The binder covers a largely nonpolar patch of its target, a bacterial STAS/SEC14 domain-containing protein. One face of a target helix presents proline, leucine and methionine, with an arginine at one end of the patch and loops alongside. The binder is a 63-residue minibinder that lays two helices across this surface. All structures and binding outcomes described here are computed, and none has been measured.

Target sequence: MMKEELVRIDKSKNRIYLYLEGFMDVDRARKLHDAYKEAISQCTPGFTVVTFAEDYKPGTPEVQELLRKMAKMAEHAGCRKVARVVGKTPLGGMQINRIVKSQATYPSRHFATAEEADAYLDSGEDE

Starting binder sequence: SSRSSRSSRSRREEERERELKIIRRAMKEAKAYIRKFANNPEMRQLYKNLLKEVEEDKKEAER

In silico complex, binder last:
């Protein structure tokens, strides 16, 4: 059975952790979208997100549409900032970044490690 | 003539160089996938489109 570890919440930080991998078909993208919606409902406005995209490969148009919906959803729910962890194959993360910038106004930045991503989200004075 | 303004430009230049390094890696990645998907027109076109987008990012970063 497929694990439901696509999304994790740290309520003490009001923070969501999104886990992406490889080539994502539309079925997995739909599950990710629904899990993110549920996680957002458990957070409060001003929440932050870490997106793990170290081995995410660029998605098809259908997957991109679901990612656009996720960005709009986070914007409407009051997302403050997003940190994206990218690896040596940055093309997928760049696709996500372009999508987010087209749909939302919250800042998003790329980091090599989870530790750097958490530090960026922890230190936001002006967001 | 002060050197302090050179320090500010140096930090901006370091940030630009880091961005360009990521862009160059993304271009290499896209070109590799275009070759990998030689027999899959849909995927090949996806990566060709992404390569064009990254090339525009490169031009923007170089301005």
């Amino acid at each position: 059975m497929m694990k439901e570890e696509l999304v994790r919440i740290d309520k003490s930080k009001n923070r969501i952790y999104l886990y992406l991998e490889g080539f994502m078909d539309v079925d997995r993208a739909r599950k990710l979208h629904d899990a993110y919606k549920e996680a957002i409902s458990q957070c409060t406005p001003g929440f932050t997100v870490v997106t793990f995209a170290e081995d995410y490969k660029p998605g098809t148009p259908e997957v991109q549409e679901l990612l656009r919906k996720m960005a709009k959803m986070a914007e409407h729910a009051g997302c403050r900032k997003v940190a994206r962890v990218v690896g040596k194959t940055p093309l997928g993360g760049m696709q996500i970044n372009r999508i987010v910038k087209s749909q939302a106004t919250y800042p998003s930045r790329h980091f090599a490690t989870a530790e750097e991503a958490d530090a960026y989200l922890d230190s936001g004075e002006d967001e | 003539s002060s050197r302090s303004s050179r320090s500010s430009r140096s930090r901006r230049e370091e940030e630009r160089e880091r961005e360009l390094k990521i862009i160059r890696r993304a271009m290499k990645e896209a070109k590799a996938y275009i070759r990998k998907f030689a027999n899959n027109p849909e995927m090949r076109q996806l990566y060709k489109n992404l390569l064009k987008e990254v090339e525009e990012d490169k031009k923007e970063a170089e301005r």

Every swap is in the binder, and each variant is compared with its parent, the best design up to that point.

The variant with Glu53 to Met and Asp57 to Glu, both in the second helix, is predicted to gain affinity. Position 53 gives up a salt bridge and a backbone hydrogen bond with target Arg98, but methionine packs against target Met94, Gln95 and Arg98. The longer Glu57 keeps its salt bridge to Arg98 and adds packing, and binder Glu60 now pairs with that arginine too. Together the swaps appear to add nonpolar contact while still satisfying the charge. Both are carried forward.

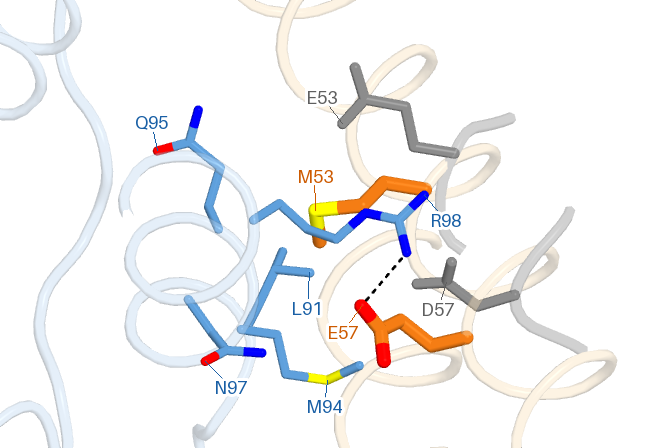
Glu53 to Met and Asp57 to Glu beside target Met94, Gln95 and Arg98, with old side chains in gray, new ones in orange and target residues in blue. Each close-up shows one of several predicted models, with close polar atoms joined by dashes; the text counts only contacts that most of the models share.

For Glu29 to Leu with Glu57 to Lys, the model expects binding to fall sharply. Leu29, in the first helix, still touches target Leu91 but loses the hydrogen bond to its backbone and the contact with target Thr89. Lys57 puts a positive charge where an acid paired with target Arg98, and the Glu60 salt bridge also disappears. The charge reversal is a plausible cause, though it is not tested alone.

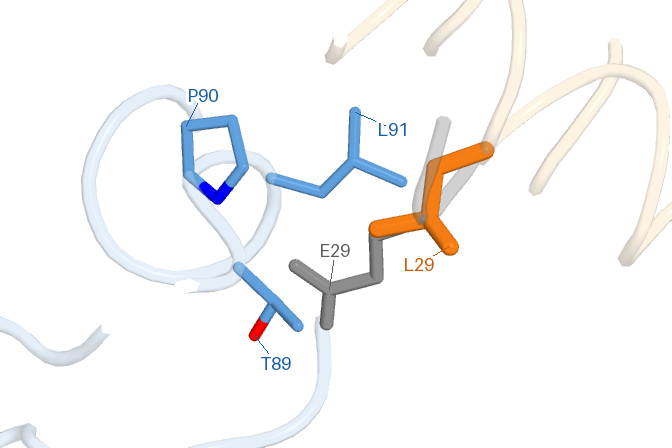
Glu29 to Leu beside target Thr89, Pro90 and Leu91.

With Arg25 to Glu and Leu50 to Lys, predicted binding falls far short of the parent's. Position 25 rests on target Pro90 either way. Lys50 gains a hydrogen bond to target Gln95 but leaves target Pro58, and bringing a charge near target Leu91 is probably costly.

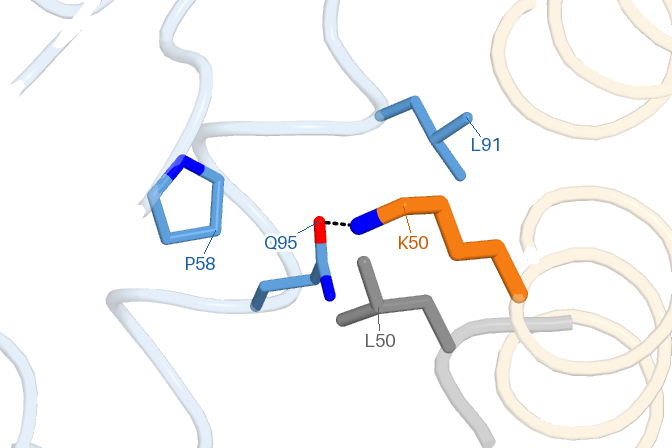
Leu50 to Lys beside target Pro58, Leu91 and Gln95.

The variant carrying Arg18 to Lys and Glu56 to Asp is modelled as binding about as well as the parent. Both swaps preserve charge. Neither side chain at 18 makes steady contact, and either acid at 56 only grazes target Arg98, so the parent stays.

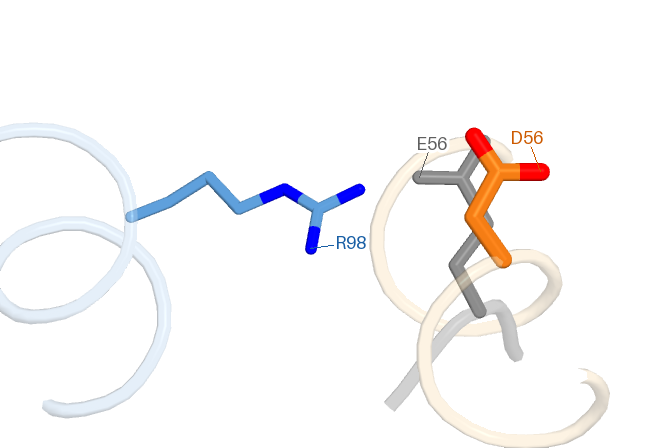
Glu56 to Asp near target Arg98.

Grafting Glu15 to Gln and Ala26 to Pro onto the parent greatly loosens its predicted grip. Gln15 merely brushes target Arg109. Pro26 adds target Pro90 to the alanine's contacts with target Leu91 and Met94, while binder Ile22 loses Pro90. Proline lacks the amide hydrogen needed within a helix and may distort this stretch.

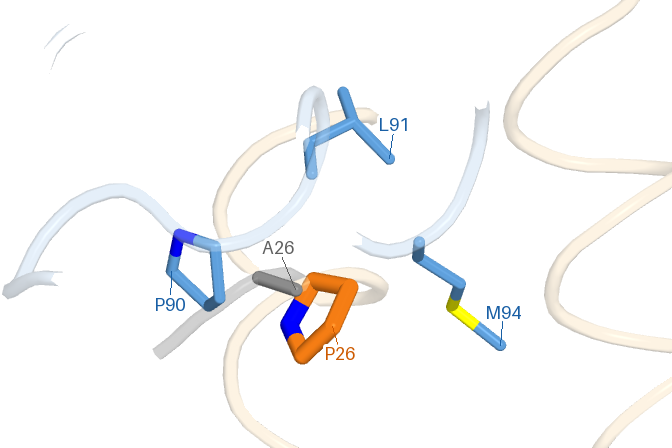
Ala26 to Pro beside target Pro90, Leu91 and Met94.

The Ile23 to Leu and Met43 to Leu variant loses much of its predicted affinity. Leu23 sits more fully against target Met94, and position 43 has no steady contact before or after. Elsewhere, binder Glu57 loses its packing on target Met94 and Arg98, and Glu60 its salt bridge. The second helix may have shifted, but the local contacts do not explain why.

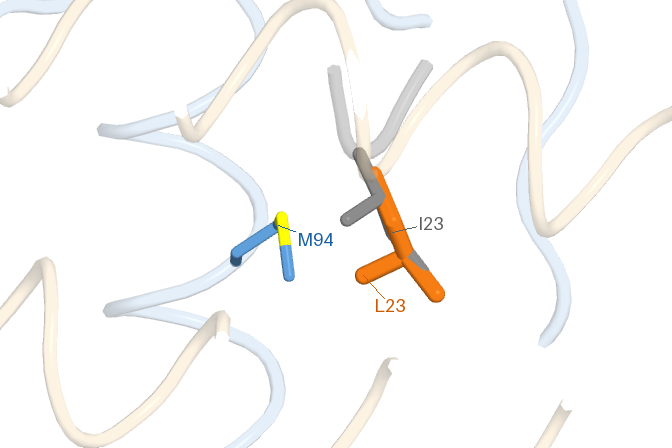
Ile23 to Leu beside target Met94.

For Glu42 to Lys with Val54 to Leu, binding is expected to drop steeply. Position 42 stays clear of the target. Leu54 reaches target Leu91 as well as Met94, but binder Leu50 and Met53 both lose target Gln95, and Met53 also loses Met94. The larger side chain may prop its neighbors away from the surface.

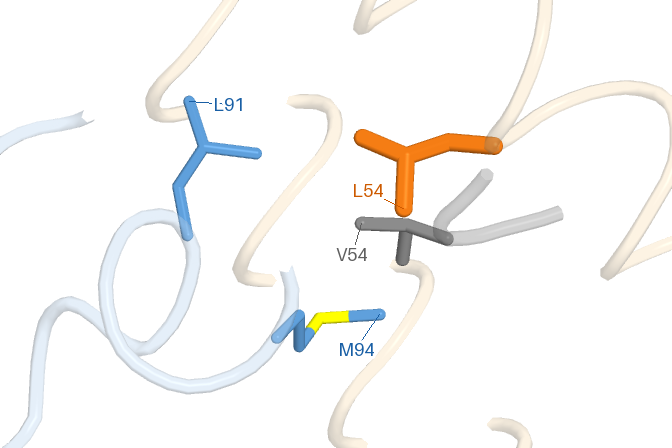
Val54 to Leu beside target Leu91 and Met94.

With Ala26 to Val and Met53 to Tyr, computed binding badly underperforms the parent's. The model cannot place this binder with confidence, so there are no new contacts to interpret. Both original residues lie against target Met94, where a branched valine or a rigid ring might not fit.

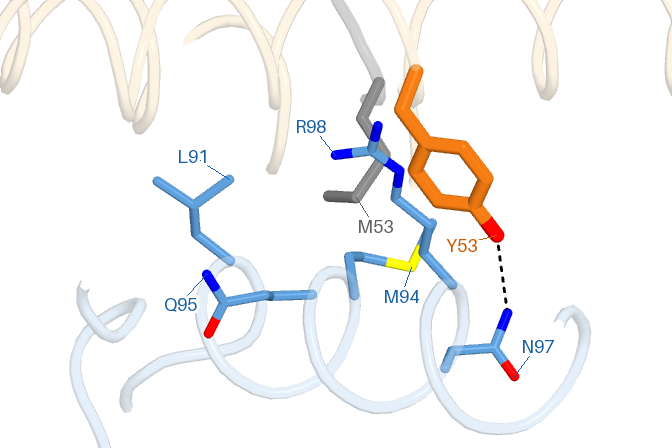
Met53 to Tyr with target Met94, Gln95 and Arg98.

The variant with Glu15 to Tyr and Arg18 to Phe is predicted to be a better binder than the parent. Two first-helix positions that had no steady contact now engage a region built mainly of target strands. Tyr15 packs on target Arg109, Phe111 and Tyr120, and Phe18 on target Val86, His110, Phe111 and Ala112. The rings probably help by burying additional nonpolar and aromatic surface, although their separate shares are unknown. Both swaps enter the parent.

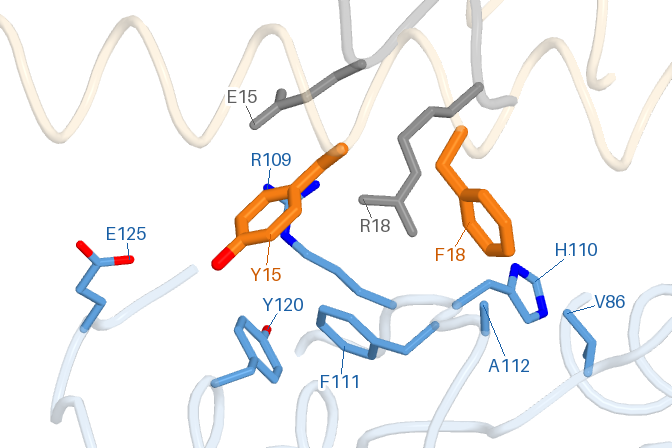
Glu15 to Tyr and Arg18 to Phe beside target Val86, Arg109, His110, Phe111, Ala112 and Tyr120.

Adding Tyr15 to Phe and Glu56 to Lys leaves the predicted grip essentially unchanged. Phe15 keeps all the tyrosine's partners, suggesting that the hydroxyl is dispensable. Glu56, which in this parent pairs with target Arg98, gives way to a like charge at little apparent cost, perhaps because binder Glu57 and Glu60 remain. Neither swap is kept.

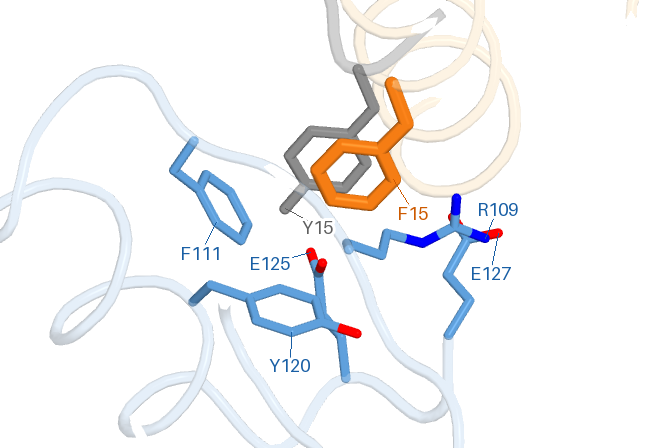
Tyr15 to Phe beside target Arg109, Phe111 and Tyr120.

The Arg11 to His and Tyr15 to Phe variant keeps its predicted affinity. Phe15 again packs as tyrosine does. His11 hardly reaches target Glu125, with which the arginine formed a salt bridge, so this peripheral pair seems to contribute little. The parent is retained.

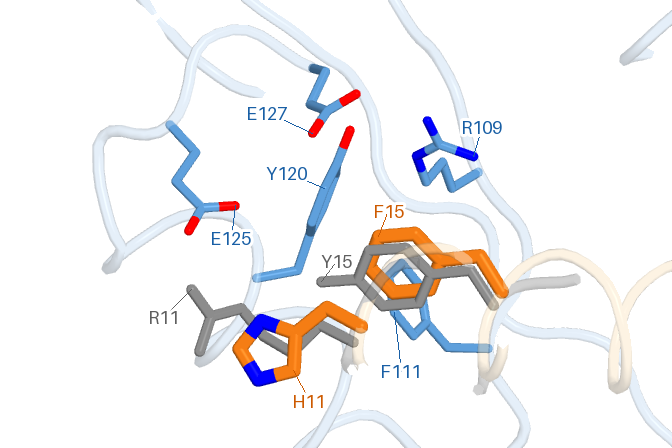
Arg11 to His and Tyr15 to Phe near target Arg109, Phe111, Tyr120 and Glu125.

For Ala30 to Ile with Glu56 to Arg, the model expects a large fall in binding. Arg56 replaces a salt bridge with a like charge beside target Arg98, but lysine was tolerated there, which points toward Ile30. It touches target Leu91 as alanine did, yet binder Ala26 loses that leucine, and Glu29 loses its hydrogen bond and its contact with target Thr89. The extra bulk may displace the first helix.

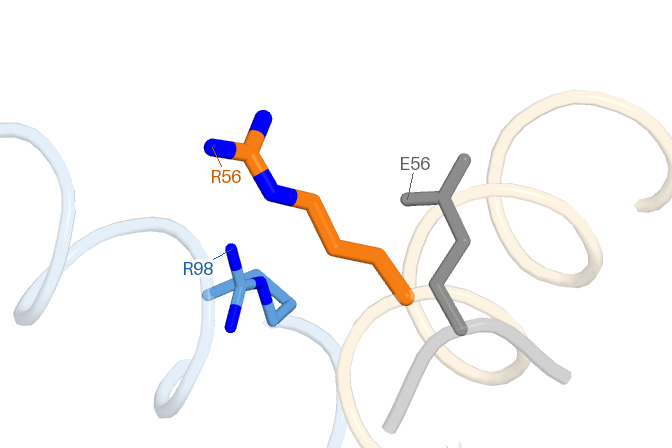
Glu56 to Arg near target Arg98.

With Glu29 to Leu and Leu50 to Asp, predicted binding underperforms the parent's. Leu29 packs on target Thr89 and Leu91 without the backbone hydrogen bond. Asp50 forms a hydrogen bond to target Gln95 but gives up all the leucine's packing, including on target Pro58 and Leu91. As with lysine, a polar bond seems a poor exchange for nonpolar contact here.

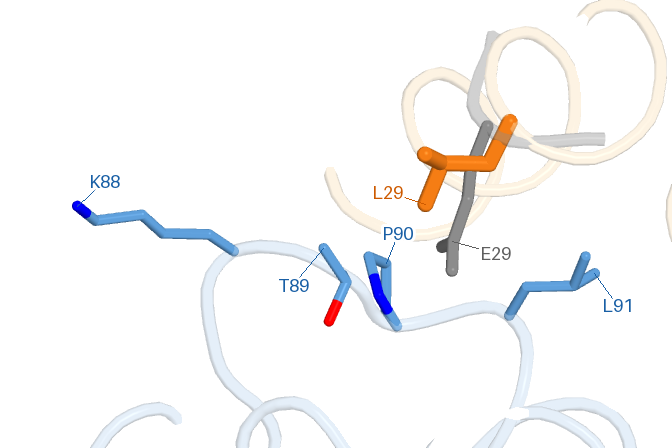
Glu29 to Leu beside target Lys88, Thr89, Pro90 and Leu91.

The variant bearing Phe18 to Tyr and Glu29 to Tyr is computed to bind about as well as the parent. Tyr18 retains the phenylalanine's partners. Tyr29 packs on target Thr89 and Leu91 but lacks the backbone hydrogen bond, while binder Glu19 gains one to target His110. The bond at 29 thus appears replaceable and may not explain the earlier losses with leucine. The parent stands.

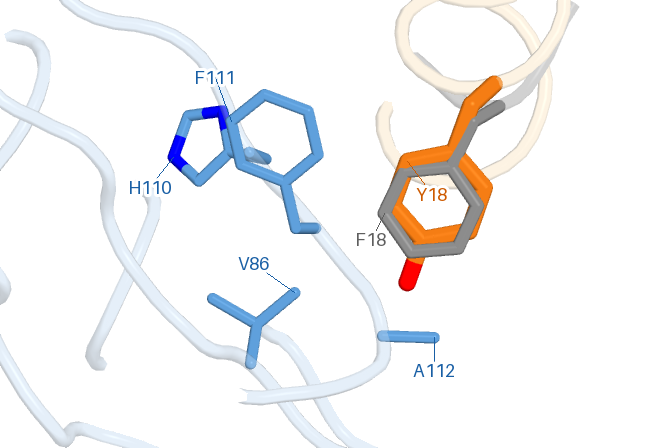
Phe18 to Tyr beside target Val86, His110, Phe111 and Ala112.

Grafting Asn49 to Glu and Leu50 to Met onto the parent improves its predicted grip. Position 49 has no steady contact in either form, and Met50 meets the same target residues as leucine: Pro58, Leu91 and Gln95. Binder Arg25 gains a hydrogen bond to the backbone of target Gly87, and Tyr33 packs on target Phe23 and Lys57. Flexible methionine may let the helices settle better, but neither swap is isolated. Both are carried forward.

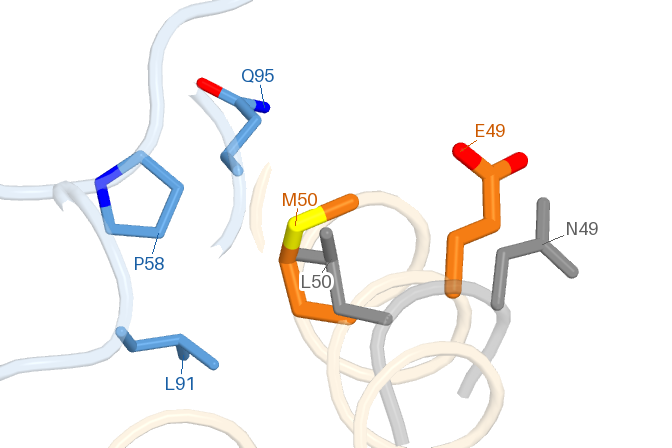
Asn49 to Glu and Leu50 to Met near target Pro58, Leu91 and Gln95.

The Ala26 to Leu and Glu57 to Ala variant suffers a large predicted loss of affinity. No reliable bound arrangement emerges. Leucine may crowd target Leu91, and alanine cannot supply the glutamate's salt bridge to target Arg98, so either swap could be responsible.

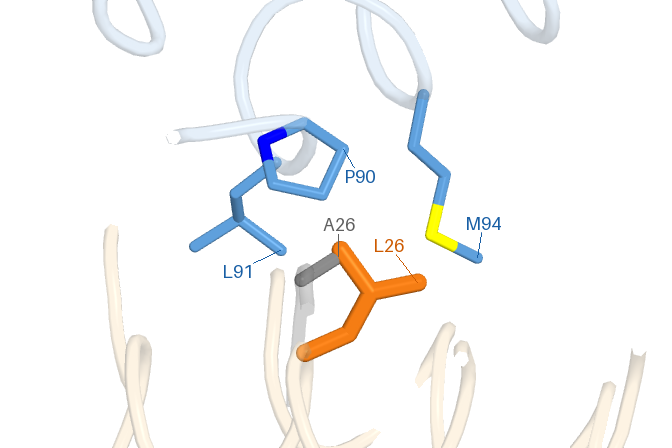
Ala26 to Leu with target Pro90, Leu91 and Met94.

For Ile23 to Leu with Ala26 to Met, binding is expected to fall markedly. Leu23 loses the isoleucine's contact with target Met94, while Met26 spreads from target Leu91 onto Pro90 and Met94. Binder Tyr15 loses target Arg109, Phe111 and Tyr120, suggesting that bulk at 26 may lever the first helix off the strands.

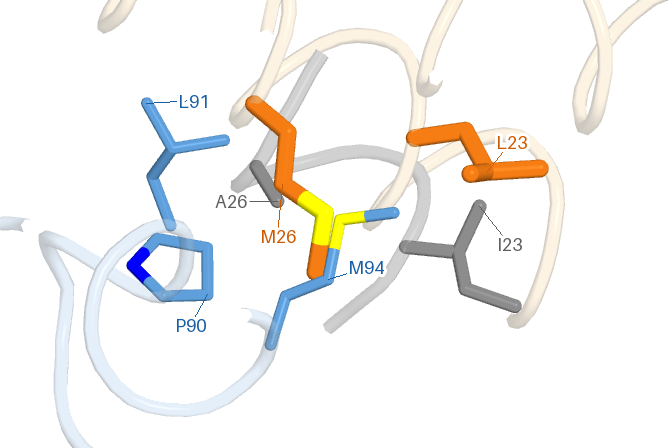
Ile23 to Leu and Ala26 to Met near target Pro90, Leu91 and Met94.

The best design carries Tyr15, Phe18, Glu49, Met50, Met53 and Glu57. It is predicted to bind far better than the starting binder, with a confidently modelled interface.

Final binder sequence: SSRSSRSSRSRREEYREFELKIIRRAMKEAKAYIRKFANNPEMRQLYKEMLKMVEEEKKEAER

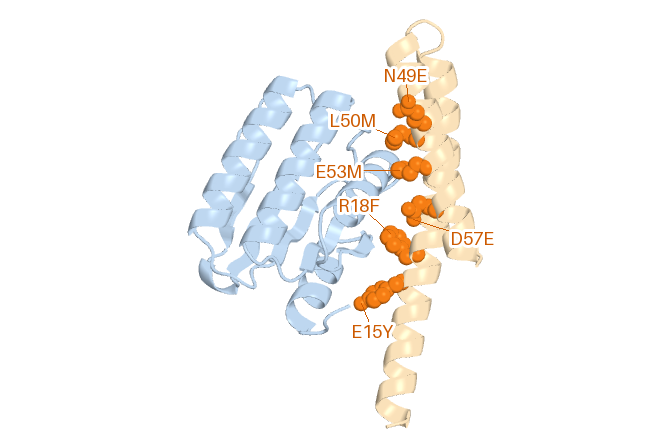
The final complex, with the target in pale blue, the binder in pale orange and side chains that differ from the start as orange spheres.

The predictions favor a binder that covers the target's Leu91 and Met94 patch and extends to the strands around Phe111. They favor aromatic rings at binder positions 15 and 18, with phenylalanine or tyrosine serving at either, methionine at 50 and 53, and glutamate at 57 facing target Arg98, supported by Glu60. Binder Ile22, Tyr33, Phe37 and Tyr47 complete the packing but were never varied, and positions 11, 29 and 56 tolerate some change.

The predictions disfavor a charge at 50, loss of the acid at 57, leucine at 23 or 29, and anything larger than Ala26, Ala30 or Val54, where the fit appears tight. Because every variant contains two swaps, these preferences for single positions remain inferences.